Q: A glutamate sits on a loop of desulfoferrodoxin, just ahead of a short helix. What would a 74-residue minibinder need to recognize this protein?

The target is: MEEQKFYVCKHCGNMVASIKDSGVKITCCGEPMTLLEPGTVEASVEKHVPAVTYENGVVNVEVGSVLHPMEAEHYIEWVFLKTENGGHRKILKSGDEPKASFCLGEDKPMAVYAYCNLHGLWMAKI

The starting binder is: ATLEAQIRYLQNVIEVIYEVLERKEREIIEAEAAGNLERVRKLEEYYRKLQEELIRVQRKLIIVWEAYIRQQEA

In silico complex, binder last:
């Protein structure tokens, strides 16, 4: 199964998601961008691993089984659904609930990623 | 969410916790070799907290699993 990759510039905070990975390093601010690896920042797993359900063509996501705070300094910035045929992102703001829903037609959900501004990238396979 | 879905989710959390614990064990060895005692202390503290989290999640899974079994017997 192909993995969805996300990169960040440690200097300016630019963030990108890969569409096609040629193997060549992406640079920003004169250096290769840093690959975000799920679950590598030290934090509670229950608050960060997405809880995912898939029923009647709808993927529902809550981050996580112990809901993550959504405060101005500490919140889930976005949720990304990787599907067989594509990807879908929903941007969340402080004050929102740490939740997202995605309606799929004939596509198949594969994985969900969630990004916390303090605690990095986390993911769950579907 | 169905009891089956809750079981799958909790099993995944447990798997992620095991993966993180394994990674932290390697990081502790590396920090010790580098003489970075403050980093070792922080890693060991996180490791312990995550072990406590693992126990709590395992207990949640047992509770959900028992409810699932009762549902199947009805």
């Amino acid at each position: 199964m192909e993995e969805q990759k996300f990169y960040v510039c440690k200097h300016c905070g630019n963030m990108v998601a890969s569409i096609k990975d040629s193997g060549v390093k992406i640079t920003c601010c004169g250096e290769p961008m840093t690959l975000l690896e799920p679950g590598t920042v030290e934090a509670s797993v229950e608050k960060h691993v997405p809880a995912v359900t898939y029923e009647n063509g709808v993927v529902n996501v809550e981050v996580g089984s112990v809901l993550h705070p959504m405060e101005a300094e500490h919140y889930i910035e976005w949720v990304f659904l990787k599907t067989e045929n594509g990807g879908h992102r929903k941007i969340l703001k402080s004050g929102d609930e740490p939740k997202a829903s995605f309606c799929l037609g004939e596509d198949k959900p594969m994985a969900v990623y969630a990004y916390c501004n303090l605690h990095g990238l986390w993911m769950a396979k579907i | 969410a169905t009891l089956e879905a809750q079981i799958r989710y909790l099993q995944n959390v447990i798997e992620v916790i095991y993966e993180v614990l394994e990674r932290k064990e390697r990081e502790i060895i590396e920090a010790e070799a580098a003489g970075n005692l403050e980093r070792v202390r922080k890693l060991e503290e996180y490791y312990r907290k995550l072990q406590e989290e693992l126990i709590r999640v395992q207990r949640k899974l047992i509770i959900v699993w028992e409810a699932y079994i009762r549902q199947q017997e009805a």

A: Comparing mutations can suggest an answer. Every structure and outcome here reflects how a computational model sees the interface, and none is a laboratory measurement. The starting binder has no reliable placement on the target.

Q: What happens with Val13→Met in the binder's first helix, together with Tyr46→Arg and Glu53→Asp in its second?

A: The old residues have no dependable contacts to describe. Predicted affinity decreases, so the starting design stays. The mutant's placement is uncertain too, and no single mutation can be blamed.

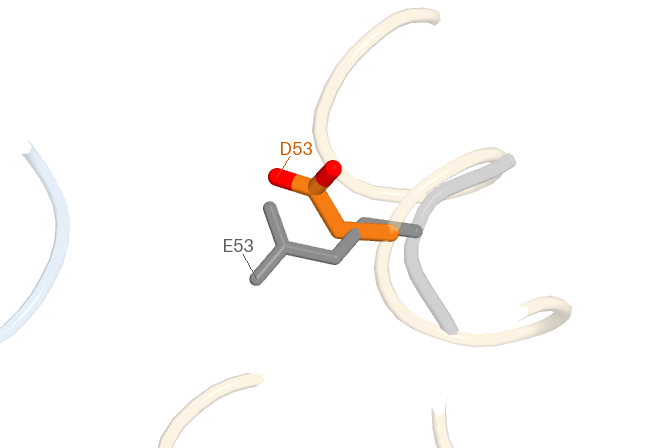
Glu53→Asp, with the old binder laid onto the new pose, the old side chain gray and the new one orange; target residues, blue in close-ups, are too distant to appear. The close-ups each come from a single predicted structure, whose polar contacts are dashed; only those that persist from model to model count as bonds in the text.

Q: And Lys60→Arg alone, in the second helix?

A: Lys60 has no assignable partner. The swap is predicted to destabilize the complex and is dropped. With neither version placed reliably, contacts cannot explain why.

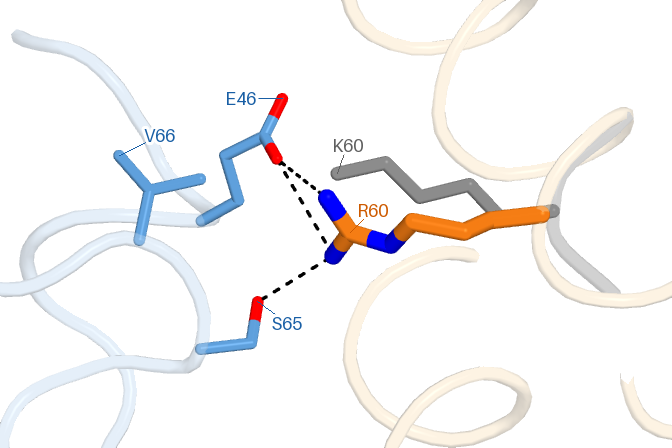
Lys60→Arg, with target Glu46, Ser65 and Val66.

Q: What about Ile17→Arg in the first helix?

A: Ile17's contacts are equally unknown. Predicted affinity decreases, and the starting design remains. A charge replaces a hydrophobic side chain, but there is no trustworthy interface in which to interpret that.

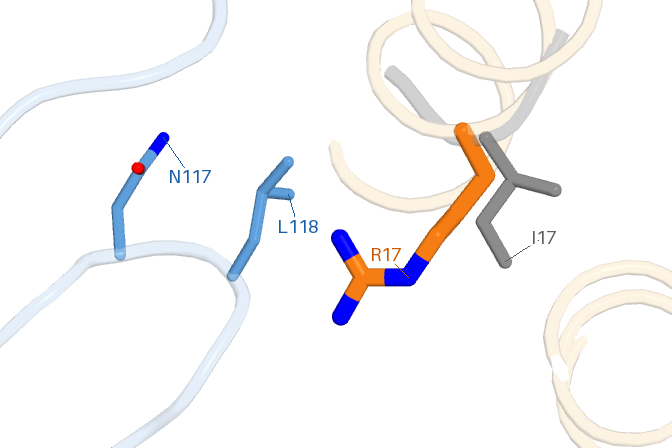
Ile17→Arg, with the old binder laid onto the new pose, beside target Asn117 and Leu118.

Q: How does Ala1→Phe fare, at the binder's N-terminus?

A: Ala1 lies in a loop, without a known partner. Predicted affinity increases, making this the best design so far. The binder now has a defined position, with Phe1 against target strand residues Ala51, Val52 and Thr53. The ring probably covers nonpolar surface that a methyl group cannot.

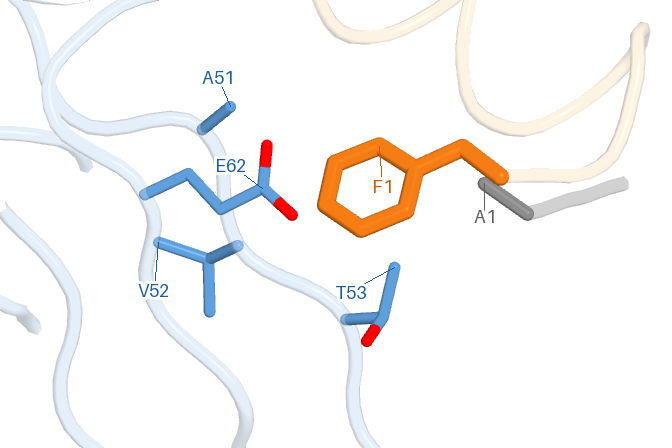
Ala1→Phe, with target Ala51, Val52, Thr53 and Glu62.

Q: With Phe1 in place, what does Leu50→His do in the second helix?

A: Leu50 only grazes target Val45. Predicted affinity is about unchanged, so leucine stays. His50 rests against target Glu42 and hydrogen-bonds to it, and binder Val13 meets target Val49. However, binder Lys24 and Arg39 lose their contact and salt bridge, respectively, with Glu42, while binder Glu27 no longer brings a like charge near it. The gains and losses may cancel.

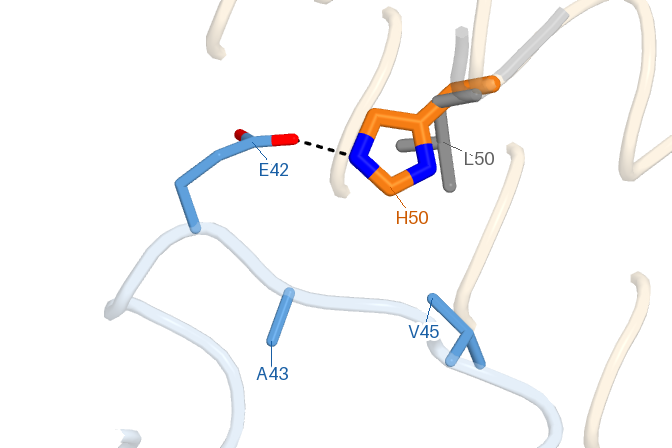
Leu50→His, with target Glu42, Ala43 and Val45.

Q: And Thr2→Asn, in the binder's opening loop?

A: Thr2 has no persistent contact with the target. Predicted affinity holds roughly level, and the mutation is not kept. Asn2 finds no partner either, which probably explains the indifference.

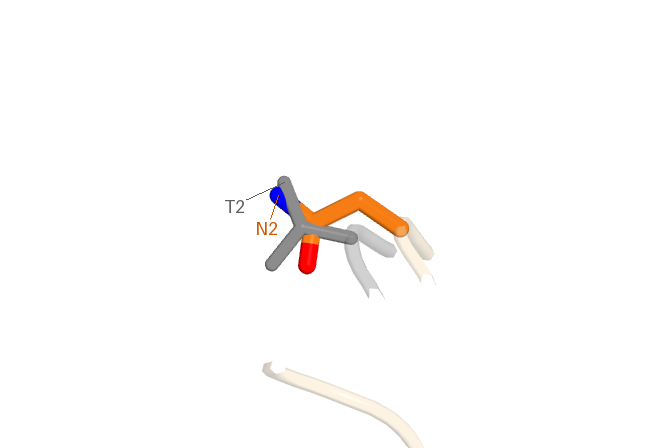
Thr2→Asn, with no target residue near enough to draw.

Q: What comes of Tyr9→His in the first helix?

A: Tyr9 lies against target Val49, Pro50, Ala51 and Ser65, hydrogen-bonding to the backbones of Val49 and Ser65. The mutation is predicted to stabilize the complex and is carried forward. His9 still touches Val49, Ala51 and Ser65, and hydrogen-bonds to Ser65. The smaller ring may fit more comfortably between these target loops.

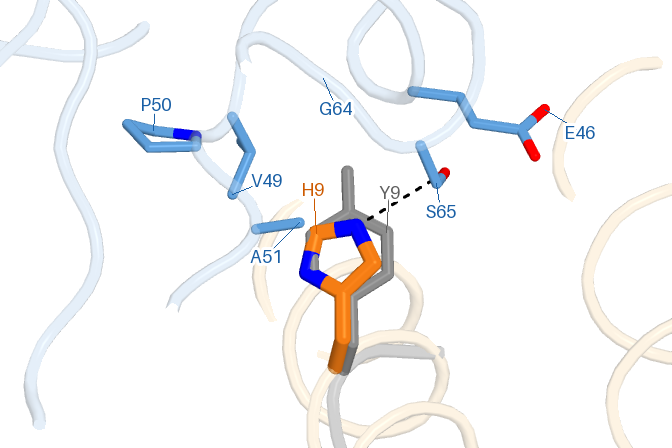
Tyr9→His, with target Glu46, Val49, Pro50, Ala51, Gly64 and Ser65.

Q: Suppose the binder takes Phe1→Ala, His9→Tyr and Glu66→Ala together?

A: Phe1 covers target Ala51, Val52, Thr53 and Glu62, His9 has the contacts just described, and Glu66, in the second helix, has no lasting partner. Predicted affinity decreases sharply, and none of the mutations is kept. Ala1 merely brushes target Thr53, and Ala66 stays unengaged. Tyr9 regains target Pro50 and bonds to the target backbone at Glu46, Val49 and Ser65. Undoing both earlier gains is the likely cause, though their shares cannot be separated.

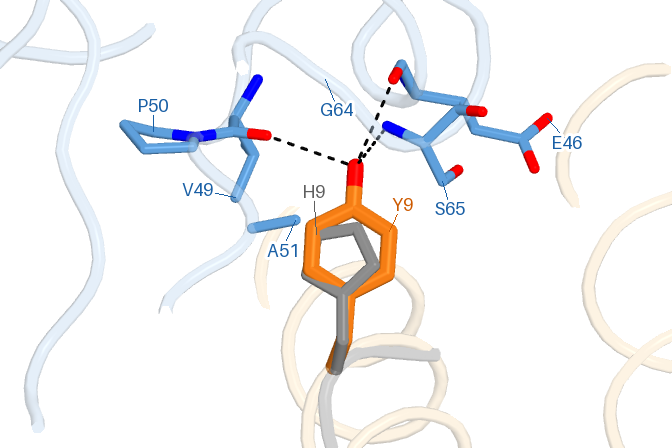
His9→Tyr, with target Glu46, Val49, Pro50, Ala51, Gly64 and Ser65.

Q: What about Tyr46→Gln in the binder's second helix?

A: Tyr46 leans on target Glu42 and Ala43 and hydrogen-bonds to the Ala43 backbone. This change is predicted to destabilize the complex, so tyrosine stays. Gln46 touches only Glu42, which binder Lys24 and Glu27 no longer approach. Losing Ala43 may contribute, even though binder His9 gains a bond to the backbone of target Pro50.

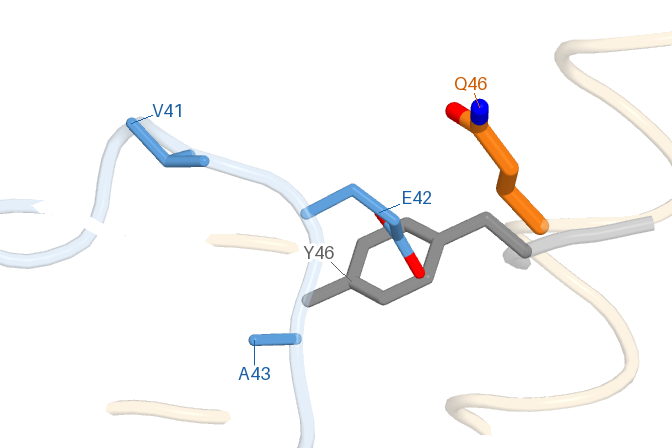
Tyr46→Gln, with target Val41, Glu42 and Ala43.

Q: How does a design combining Leu10→Phe, Tyr46→Gln and Leu50→His compare?

A: Leu10, in the first helix, skims target Glu46 and Ser65. Tyr46 holds target Glu42 and Ala43, and Leu50 hardly reaches target Val45. Predicted affinity increases, and all three mutations enter the best design so far. Phe10 settles against Ser65, while Gln46 and His50 both meet Glu42, the histidine with a hydrogen bond. Binder Val13 leaves target Glu46, and binder Lys24 and Glu27 lose their earlier approaches to Glu42. Neither Gln46 nor His50 helps alone, and Phe10 is not tested alone, so the gain can only be assigned to the combination.

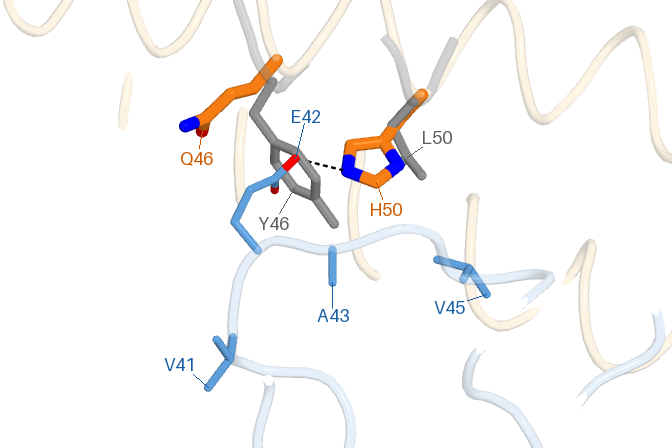
Tyr46→Gln and Leu50→His, with target Val41, Glu42, Ala43 and Val45.

Q: What if that design takes His50→Leu?

A: His50 touches and hydrogen-bonds to target Glu42. With leucine restored, predicted affinity decreases, so histidine stays. Leu50 offers only a glancing contact with target Val45. A polar partner for the glutamate seems useful here, although the earlier neutral result suggests that its value depends on the surrounding binder residues.

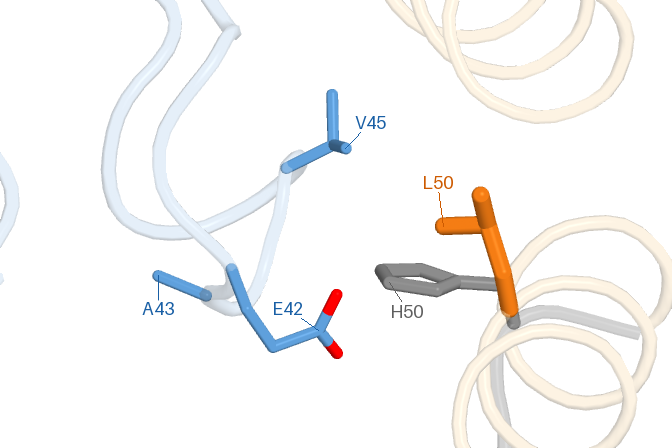
His50→Leu, with target Glu42, Ala43 and Val45.

Q: And His9→Tyr on its own?

A: His9 sits among target Val49, Ala51 and Ser65, bonded to the serine. Tyrosine is predicted to destabilize the complex and is not adopted. Yet it keeps those interactions, adds target Pro50, and bonds to the target backbone at Glu46, Val49 and Ser65. The contacts alone do not explain this; perhaps accommodating the longer side chain costs more than its bonds repay.

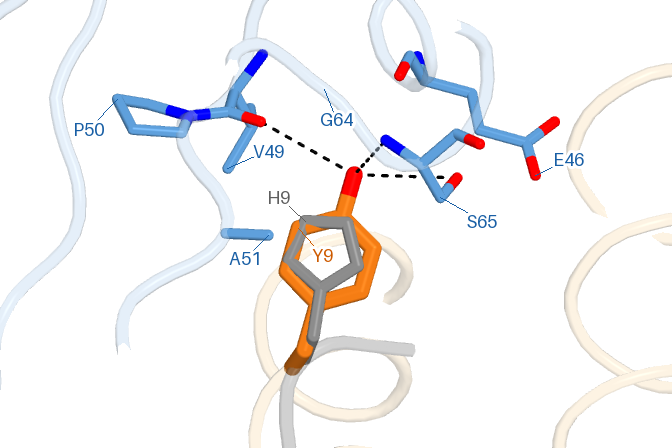
His9→Tyr, among target Glu46, Val49, Pro50, Ala51, Gly64 and Ser65.

Q: How does His9→Trp compare?

A: It replaces the same histidine contacts with target Val49, Ala51 and Ser65. Predicted affinity decreases, and His9 remains. Trp9 spreads over target Glu46, Ala51, Gly64 and Ser65 and bonds to the backbones of Val49 and Pro50, but no longer to Ser65. Binder Val13 also reaches target Glu46. Both larger rings trail histidine, suggesting that this spot suits a compact side chain.

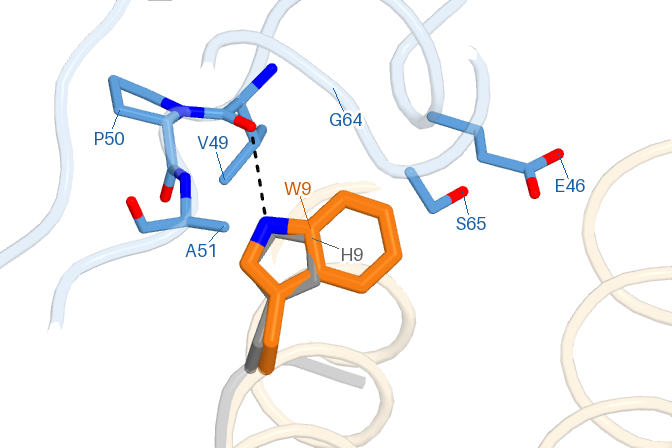
His9→Trp, with target Glu46, Val49, Pro50, Ala51, Gly64 and Ser65.

Q: What does Phe1→Trp do at the N-terminus?

A: Phe1 lies across target Ala51, Val52, Thr53 and Glu62. There is little change in predicted affinity, and phenylalanine is retained. Trp1 touches just Ala51 and Thr53, while binder Glu53 no longer holds its charge close to target Glu46. Either aromatic ring apparently covers enough of this strand.

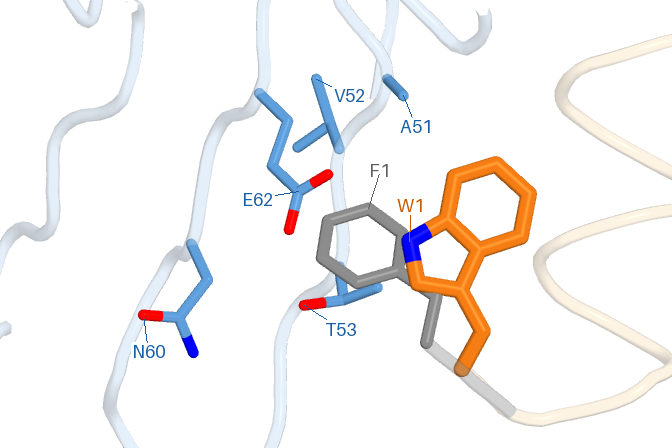
Phe1→Trp, with target Ala51, Val52, Thr53, Asn60 and Glu62.

Q: What about Glu53→Leu in the second helix?

A: Glu53 nestles against target Ser44 and Val45, hydrogen-bonding to Ser44 and to the backbones of Val45 and Glu46, though it sits near Glu46's negative charge. The mutation is predicted to destabilize the complex greatly and is discarded. Leu53 touches Val45 and Glu46, but its side chain cannot hydrogen-bond. Binder Phe10 also loses target Ser65, and binder Lys60 stops resting on target Glu46. The carboxylate probably satisfies exposed backbone NH groups at the start of the target's short helix, outweighing the nearby repulsion.

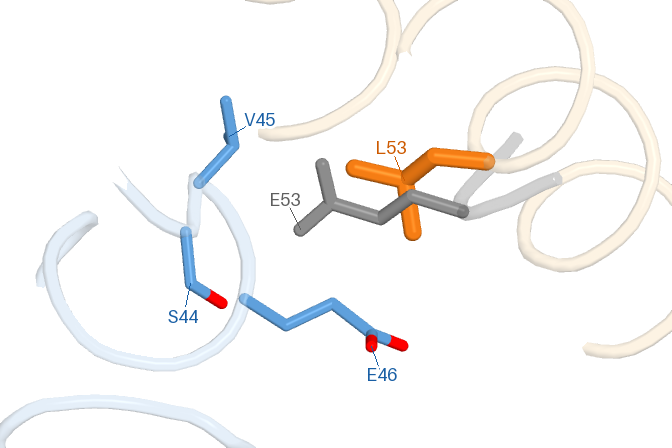
Glu53→Leu, with target Ser44, Val45 and Glu46.

Q: And Lys24→Glu in the first helix?

A: In the best design so far, Lys24 forms a salt bridge with target Glu42. Predicted affinity decreases when the charge is reversed, so lysine stays. Glu24 has no stable target contact. Binder His50 leaves Glu42 for the backbone of target Ala43, and binder Val13 picks up target Glu46. The likely cost is that Glu42 loses both its countercharge and its histidine partner.

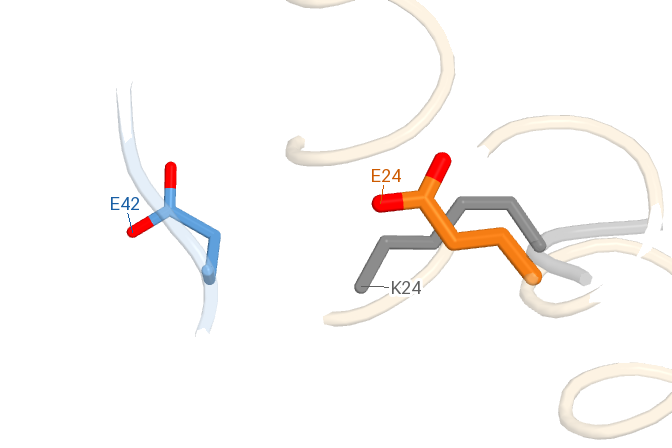
Lys24→Glu, with target Glu42.

Q: Which design is best overall?

A: The one carrying Ala1→Phe, Tyr9→His, Leu10→Phe, Tyr46→Gln and Leu50→His. Its predicted affinity is far higher than that of the starting binder, and its interface is modelled with confidence.

Its sequence is: FTLEAQIRHFQNVIEVIYEVLERKEREIIEAEAAGNLERVRKLEEQYRKHQEELIRVQRKLIIVWEAYIRQQEA

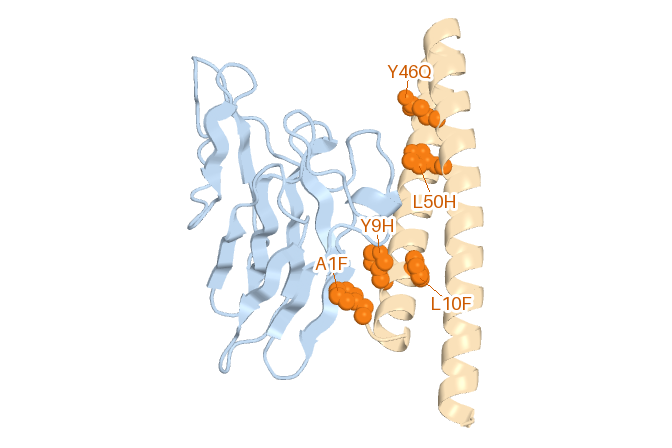
The whole final complex, with the target pale blue, the binder pale orange and the side chains that differ from the start as orange spheres.

Q: So what does this target want from a binder?

A: The predictions favor an aromatic ring at binder position 1, over the target strand from Ala51 to Thr53, and a compact histidine at position 9, between target Val49 and Ser65. They strongly favor glutamate over leucine at position 53, where it bonds to target Ser44 and the adjoining helix backbone. Around target Glu42, they favor a positive charge at binder position 24 and, alongside Phe10 and Gln46, a hydrogen-bonding histidine at position 50.

Other modelled contacts complete the interface, though their separate contributions are not established. Binder Val13, Val16 and Ile17 cover the hydrophobic patch of target Val45 and Val49, binder Arg23 bonds to the backbone of target Gly39, and binder Lys60 forms a salt bridge with target Glu46.

In the binder, the predictions argue against alanine at position 1, larger rings at 9, a negative charge at 24, and leucine in place of the polar partners at 50 and 53. Glutamine at 46 is disfavored alone and is supported only in combination with Phe10 and His50.